# A nanobody against an acyl carrier protein

The target is an acyl carrier protein from Pseudoxanthomonas.

Target sequence: MNEKDRILDRLRTMLQERFDADPNQVTEETKLSQLGVDSILMADMMIDIESDLDFTFKTLDLPKNPSVGDVVRLIQESMQPAG

Starting nanobody, numbered sequentially along the chain: QVQLQESGGGLVQTGGSLRLSCKASGRTDDIDIMAWSRQAPGKQREFVASIYLGGPGAYYSGSVKGRFTVSRDNAKETVYLQMNDLKPEDSAVYYCAAIKIVEPDTRITFQIYWGRGTQVTVSS

Predicted starting complex, target first:
């Protein structure tokens, strides 16, 4: 299982635990808004995911109405060494 | 810029209570969320609780739900963590965080500020 799939699976677990989202409905294309996750709930989730995956976000900048895939990409970018 | 100062940590017996405070200073008028995390020696930092500053919302991790309460004093820009029925596994450094949510036209940006932490030690 590659890094992206591992991150996605951890996000599915968190979305299920925090927001009761069906993990079978969660793909990279899924919009967080479809799961009832607004910007306030997103902010709560961002703090939790840093702990769960043991990293620090380098940037916390997402497109409006972000997808799960947007969050995965942000996590991946933040886990890369700074150059 | 936001500076956060935690206080109220200390030594307490199992079953006891403790109240932590986090005072925000600097540019605080646009903070949306205040949160508490904790880190025990040799363990990863874990989320404890958060409170939305624009309304009544609060969220708790499963390990503290029912025992801990997060609240806010609007007059002093301070948030509190009331910890009841404390257990040795609650021993950790407790960190406060502040989150600003900025939503320009096509983007959402989250700015997170952390405090220095306050030690809580629960003896058996």
């Amino acid at each position: 299982m590659n890094e992206k799939d591992r991150i996605l699976d951890r996000l599915r677990t968190m979305l299920q635990e925090r927001f009761d989202a069906d993990p079978n409905q969660v793909t990279e294309e899924t919009k967080l808004s479809q799961l009832g996750v607004d910007s306030i709930l997103m902010a709560d989730m961002m703090i939790d995911i840093e702990s769960d995956l043991d990293f620090t976000f380098k940037t916390l900048d997402l497109p409006k109405n972000p997808s799960v895939g947007d969050v995965v990409r942000l996590i991946q970018e933040s886990m890369q060494p700074a150059g | 810029q936001v500076q956060l100062q935690e206080s109220g940590g200390g030594l307490v017996q199992t079953g006891g209570s403790l109240r932590l405070s986090c005072k925000a200073s600097g540019r605080t008028d646009d903070i949306d969320i205040m949160a508490w995390s904790r880190q025990a020696p040799g363990k990863q930092r874990e989320f404890v609780a958060s409170i939305y500053l624009g309304g009544p919302g609060a969220y708790y991790s499963g390990s503290v739900k029912g025992r801990f309460t997060v609240s806010r004093d609007n007059a002093k820009e301070t948030v509190y963590l009331q910890m009841n029925d404390l257990k040795p596994e609650d021993s950790a450094v407790y960190y406060c965080a502040a989150i600003k949510i900025v939503e320009p036209d096509t983007r959402i940006t989250f700015q997170i500020y952390w405090g220095r932490g306050t030690q809580v030690t629960v003896s058996s």

Nothing was measured in a lab: the structures are computed, and each effect was called from a model's assessment of the predicted interface.

## CDR3 against the target's helix and strand

The first design made three CDR3 changes: I to V at position 99, I to Y at 108 and T to K at 109. Predicted binding was about the same, so the starting nanobody remained the parent. The shorter V99 kept target I47 but lost A43. Y108 held its backbone hydrogen bond to target L62 while trading K64 for S39, M42 and P66. K109 lay against target D61 without the earlier hydrogen bond. These gains and losses may have cancelled.

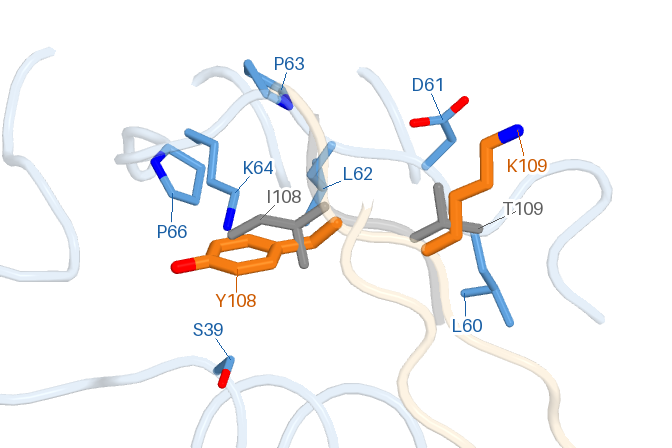
I to Y at 108 and T to K at 109 near target S39, D61, L62 and P66, with old side chains gray, new ones orange and target residues blue. These views use one predicted model apiece and draw its polar contacts as dashes; the description keeps to bonds found in a majority of the models.

The next design changed I to Y at position 33 in CDR1, Y to K at 59 in CDR2 and T to V at 106 in CDR3. It was strongly disfavored by the calculation. In the parent, these residues met target I40, R18 and the K64 backbone, respectively. No reliable pose emerged, so crowding by tyrosine and repulsion between lysine and target R18 are only possibilities.

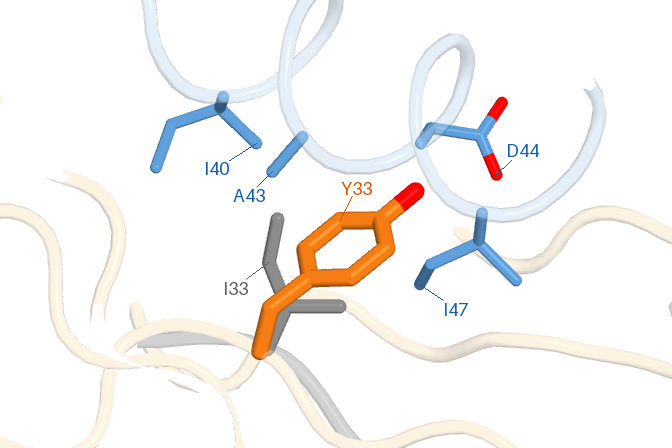
I to Y at 33, with target I40, A43, D44 and I47.

Changing I to V at position 101 and T to Q at 106 was predicted to strengthen binding, and this design became the parent. V101 touched only target I40, giving up S39 and A43, while binder I33 extended its packing to A43 and D44. Q106 retained the backbone bond to target K64 and added packing and another hydrogen bond there. Valine may have made room for CDR1, or the longer glutamine may have secured the loop.

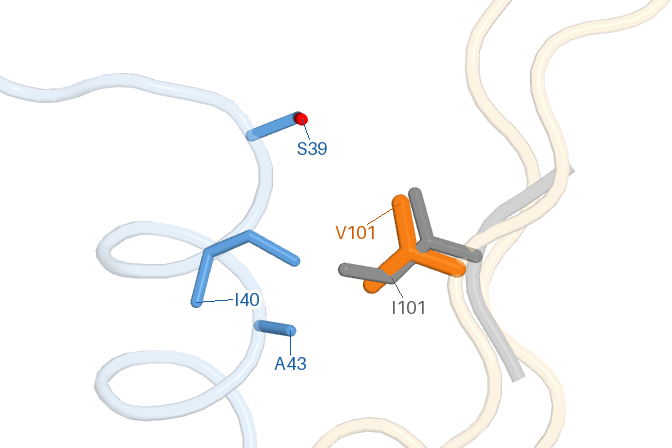
I to V at 101, with target S39, I40 and A43.

Returning V to I at position 101, along with T to I at 109 and F to N at 110, gave a large predicted loss. I101 recovered its earlier contacts, but I109 could not hydrogen-bond to target D61. F110 had covered a hydrophobic patch formed by target M42, A43, M46, L60 and L62. N110 kept the backbone bond to L60 but packed only against A43 and L60. A small polar amide probably suits this patch poorly, though it was not tested alone.

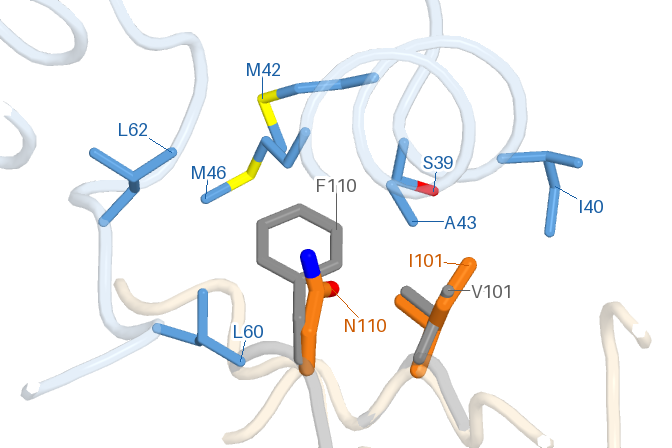
F to N at 110 and V to I at 101, with target I40, M42, A43, M46 and L60.

## CDR1 and the surface around target I40

A design with I to S at position 33 and A to G at 35 was predicted to bind more weakly. I33 had rested on target I40, A43 and D44, whereas serine only grazed I40 and D44. Glycine lost alanine's faint contact with target I47. Shrinking both side chains probably left this helical face poorly covered.

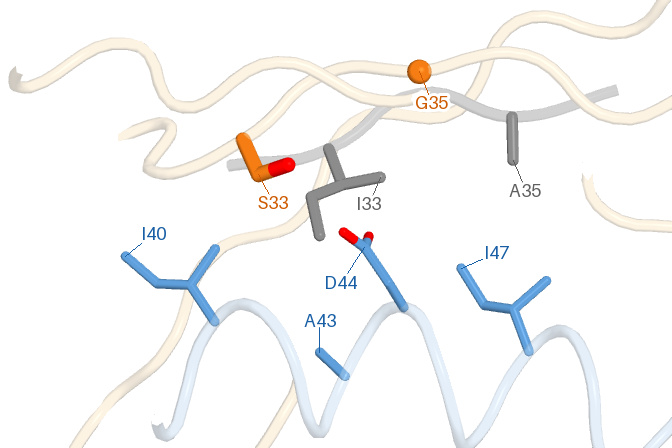
I to S at 33 and A to G at 35, with target I40, A43, D44 and I47.

D to L at position 32, paired with E to P at 103 in CDR3, was predicted to weaken binding greatly. In the parent, D32 lay against target I40 and E103 hydrogen-bonded to target S39. Proline cannot make that side-chain bond and restricts the backbone, but the model found no dependable arrangement that might reveal the cause.

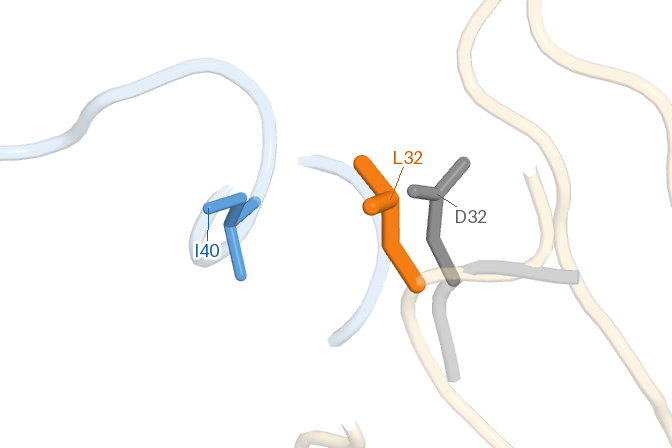
D to L at 32, with target I40.

Another design combined I to E at position 33, Y to W at 59 and F to L at 110. The predicted loss was large. E33 still touched target I40 but brought a negative charge close to D44. W59 met target I40 and L41 instead of R18, and L110 lost the ring's reach to target M42 and L62.

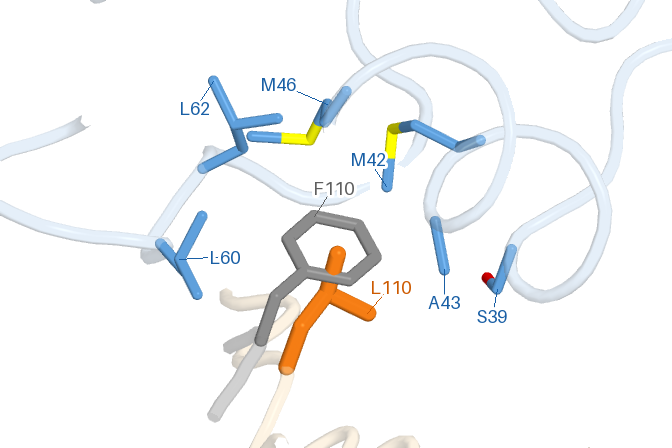
F to L at 110, with target M42, A43, M46, L60 and L62.

On its own, I to E at position 33 was disfavored by the calculation, though less severely. Glutamate gave up isoleucine's packing and again sat near target D44, suggesting both repulsion and lost hydrophobic contact. The milder outcome implies that the changes at 59, 110 or both had added to the previous loss.

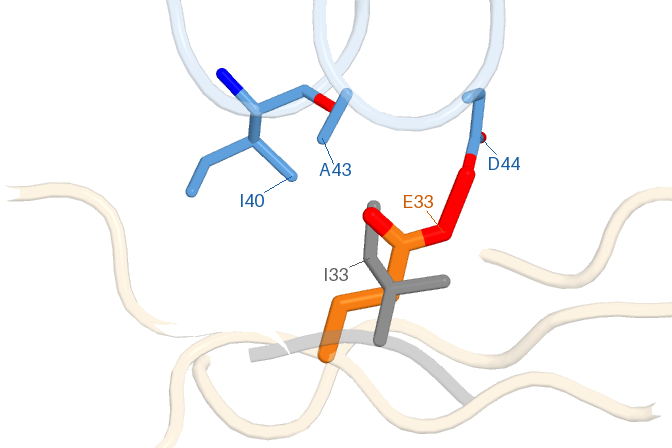
I to E at 33, with target I40, A43 and D44.

## Target D61, D44 and their surroundings

T to H at position 109 left predicted binding essentially unchanged, and the parent was retained. Threonine's hydrogen bond to target D61 gave way to one from histidine to the target L60 backbone. One polar contact apparently substituted for another.

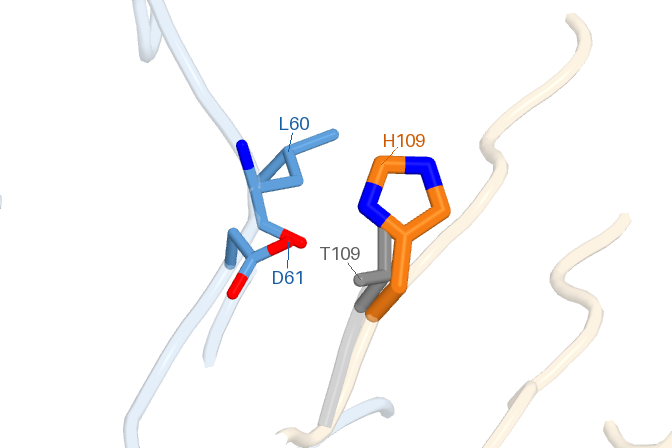
T to H at 109, with target L60 and D61.

A to R at position 35 with I to R at 108 was heavily disfavored by the calculation. A35 had brushed target I47, while I108 packed against target S39 and P66 and paired with the L62 backbone. No trustworthy complex was obtained. Long, charged side chains may fit these largely nonpolar surroundings badly, even on an acidic target.

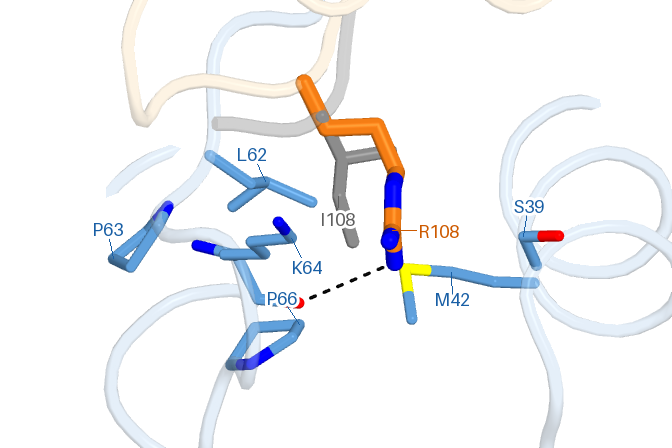
I to R at 108, with target S39, M42, L62 and P66.

The single CDR2 change of S to Y at position 50 brought a large predicted loss. The small serine had hydrogen-bonded to target D44, and the variant could not be placed with confidence. Tyrosine also has a hydroxyl, but its ring probably needs more room than this site offers.

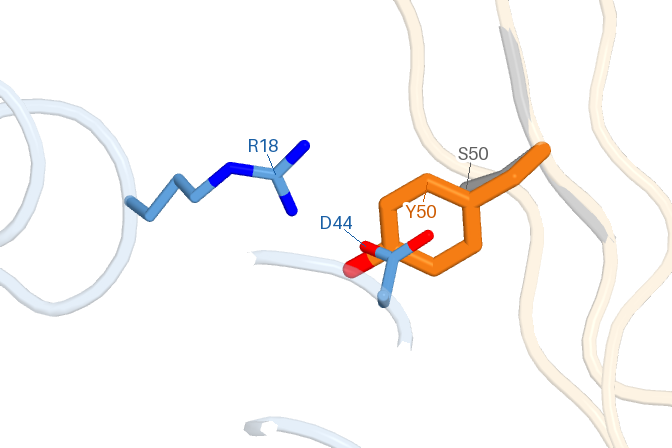
S to Y at 50, laid onto the parent's pose, with target R18 and D44.

With I to Q at position 33, the nanobody was predicted to bind more weakly. Glutamine kept target I40 and hydrogen-bonded to D44, but lost the packing against A43 and D44. As with glutamate, binder I108 also slipped from target S39 and P66. Since a neutral amide lost ground too, repulsion is unlikely to be the whole explanation: isoleucine's nonpolar shape seems to matter.

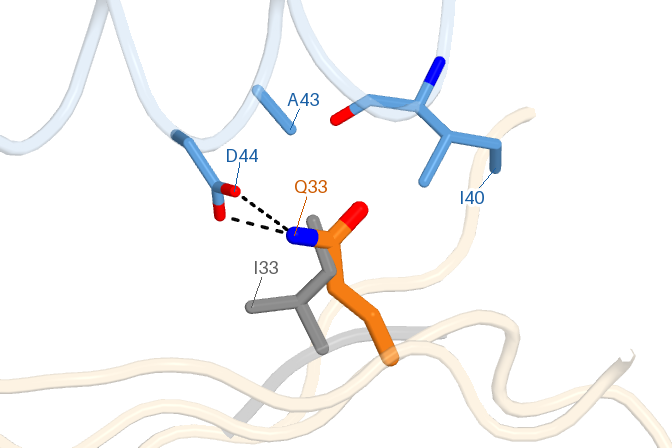
I to Q at 33, with target I40, A43 and D44.

Changing Y to R at position 52 in CDR2 was neutral in the calculation and was not carried forward. Arginine preserved the packing against target I40 and added a salt bridge to D38. Such a bridge may earn little if water already satisfies both charges.

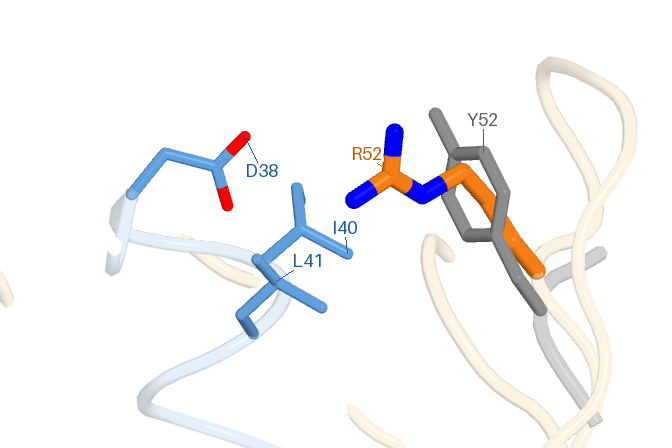
Y to R at 52, with target D38, I40 and L41.

## The target L60 patch and the CDR3 loop

A design changing F to I at position 110, Q to Y at 111 and I to Q at 112 was favored by the calculation and became the parent. I110 kept target A43, M46 and L60, including the backbone bond, and binder I108 took over contact with M42. Position 111 had no persistent target contact before or after. Q112 stayed against target L60 and added a hydrogen bond to E50. An amide plausibly suits this boundary between nonpolar and acidic surface, but no change was isolated.

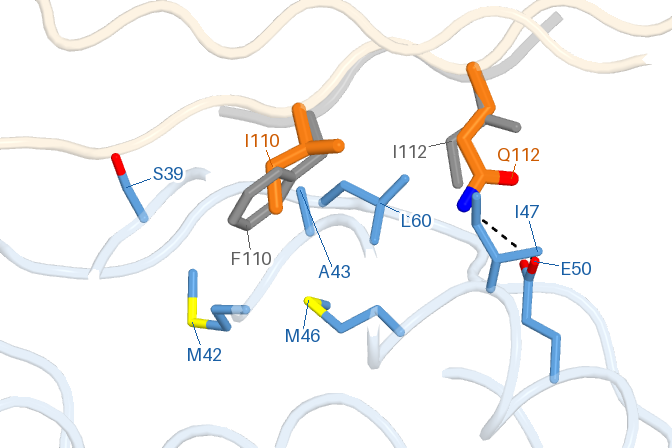
F to I at 110 and I to Q at 112, with target A43, M46, E50 and L60.

Y to R at position 52, R to G at 107 and I to L at 110 together were predicted to weaken binding. R52 again bridged to target D38, and L110 matched isoleucine's contacts. G107 lost the salt bridge to target D61, and binder Q106 lost its backbone bond to target K64. Because R52 had been neutral earlier, a loop loosened by glycine or leucine's different shape is the likelier cause.

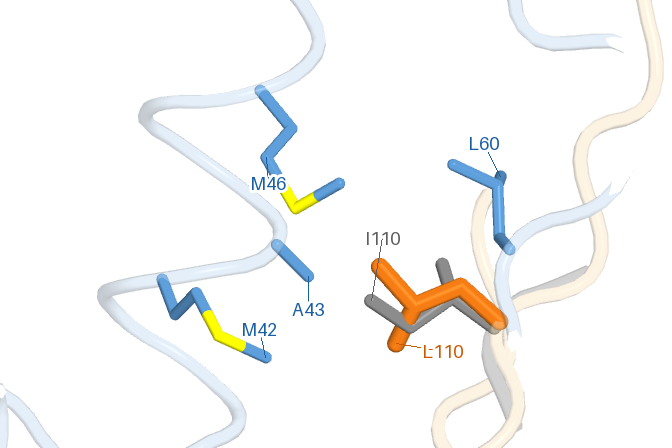
I to L at 110, with target M42, A43, M46 and L60.

Pairing A to L at position 35 with I to L at 110 also gave a predicted loss. L35 packed more fully against target I47, while binder Y52 shifted from target I40 to L41 and D44. L110 again kept the same partners. The contacts do not explain the loss, although extra bulk at 35 may have nudged the pose.

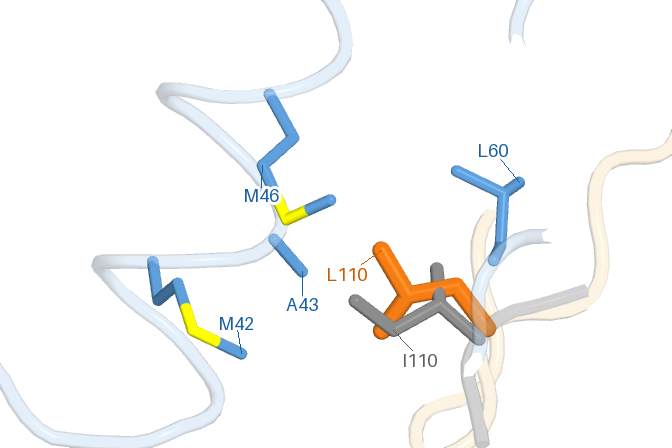
I to L at 110, with target M42, A43, M46 and L60.

A design with I to Y at position 33, I to M at 110 and Q to Y at 112 was predicted to bind far more weakly. It yielded no convincing pose. The changes replaced both isoleucines flanking target A43 and the glutamine bonded to target E50. Both designs containing Y33 behaved this way, casting suspicion on that ring without isolating it.

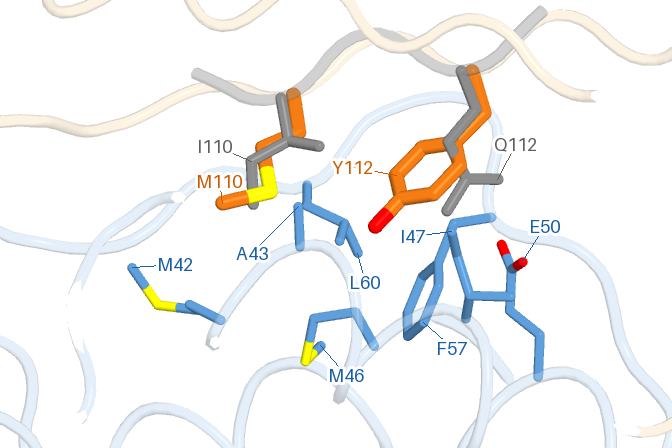
I to M at 110 and Q to Y at 112, with target M46, I47, E50 and L60.

P to T at position 104 produced a predicted gain and was kept. Proline had no lasting target contact, and threonine only skimmed target K64. Binder E103 gained packing against target S39, while binder R107 lost its salt bridge to target D61. Direct contact hardly explains the gain; removing proline's constraint may have let the loop settle better.

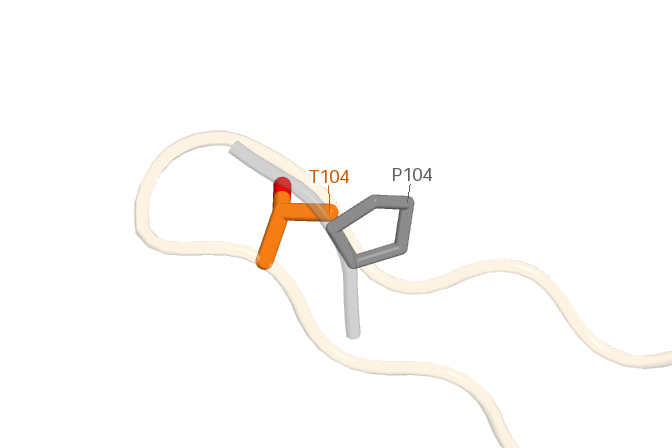
P to T at 104, with no target residue close enough to be drawn.

## The whole interface

That design was the best overall, with a confidently modelled interface and a large predicted gain over the start. It carried V101, T104, Q106, I110, Y111 and Q112.

Final sequence: QVQLQESGGGLVQTGGSLRLSCKASGRTDDIDIMAWSRQAPGKQREFVASIYLGGPGAYYSGSVKGRFTVSRDNAKETVYLQMNDLKPEDSAVYYCAAIKVVETDQRITIYQYWGRGTQVTVSS

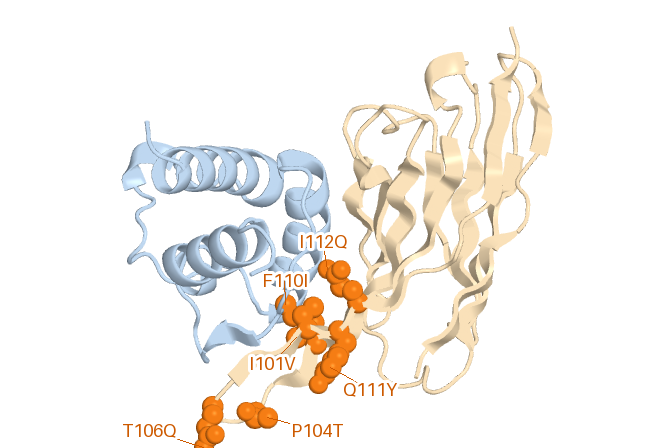
The final complex, with the target pale blue, the binder pale orange and side chains that differ from the start as orange spheres.

The predictions favor nonpolar cover for the target's helical face, with binder I33 on I40 and A43, and I110 on A43, M46 and L60. Binder I99 and V101 extend that cover. They also favor a CDR3 whose backbone at 106, 108 and 110 pairs with target K64, L62 and L60, with threonine rather than proline at 104.

Around this core, the favored design matched polar groups: binder S50 with target D44, E103 with S39, T109 with D61, and Q112 and framework R45 with E50. Binder positions 52 and 109 tolerated alternatives.

The clearest things to avoid, by these predictions, are acidic or polar residues at binder position 33 and a bulky ring at 50. Tyrosine at 33, changes to the alanine at 35, glycine at 107, arginine at 108, and asparagine, leucine or methionine at 110 were disfavored only in combinations, so those warnings are less certain.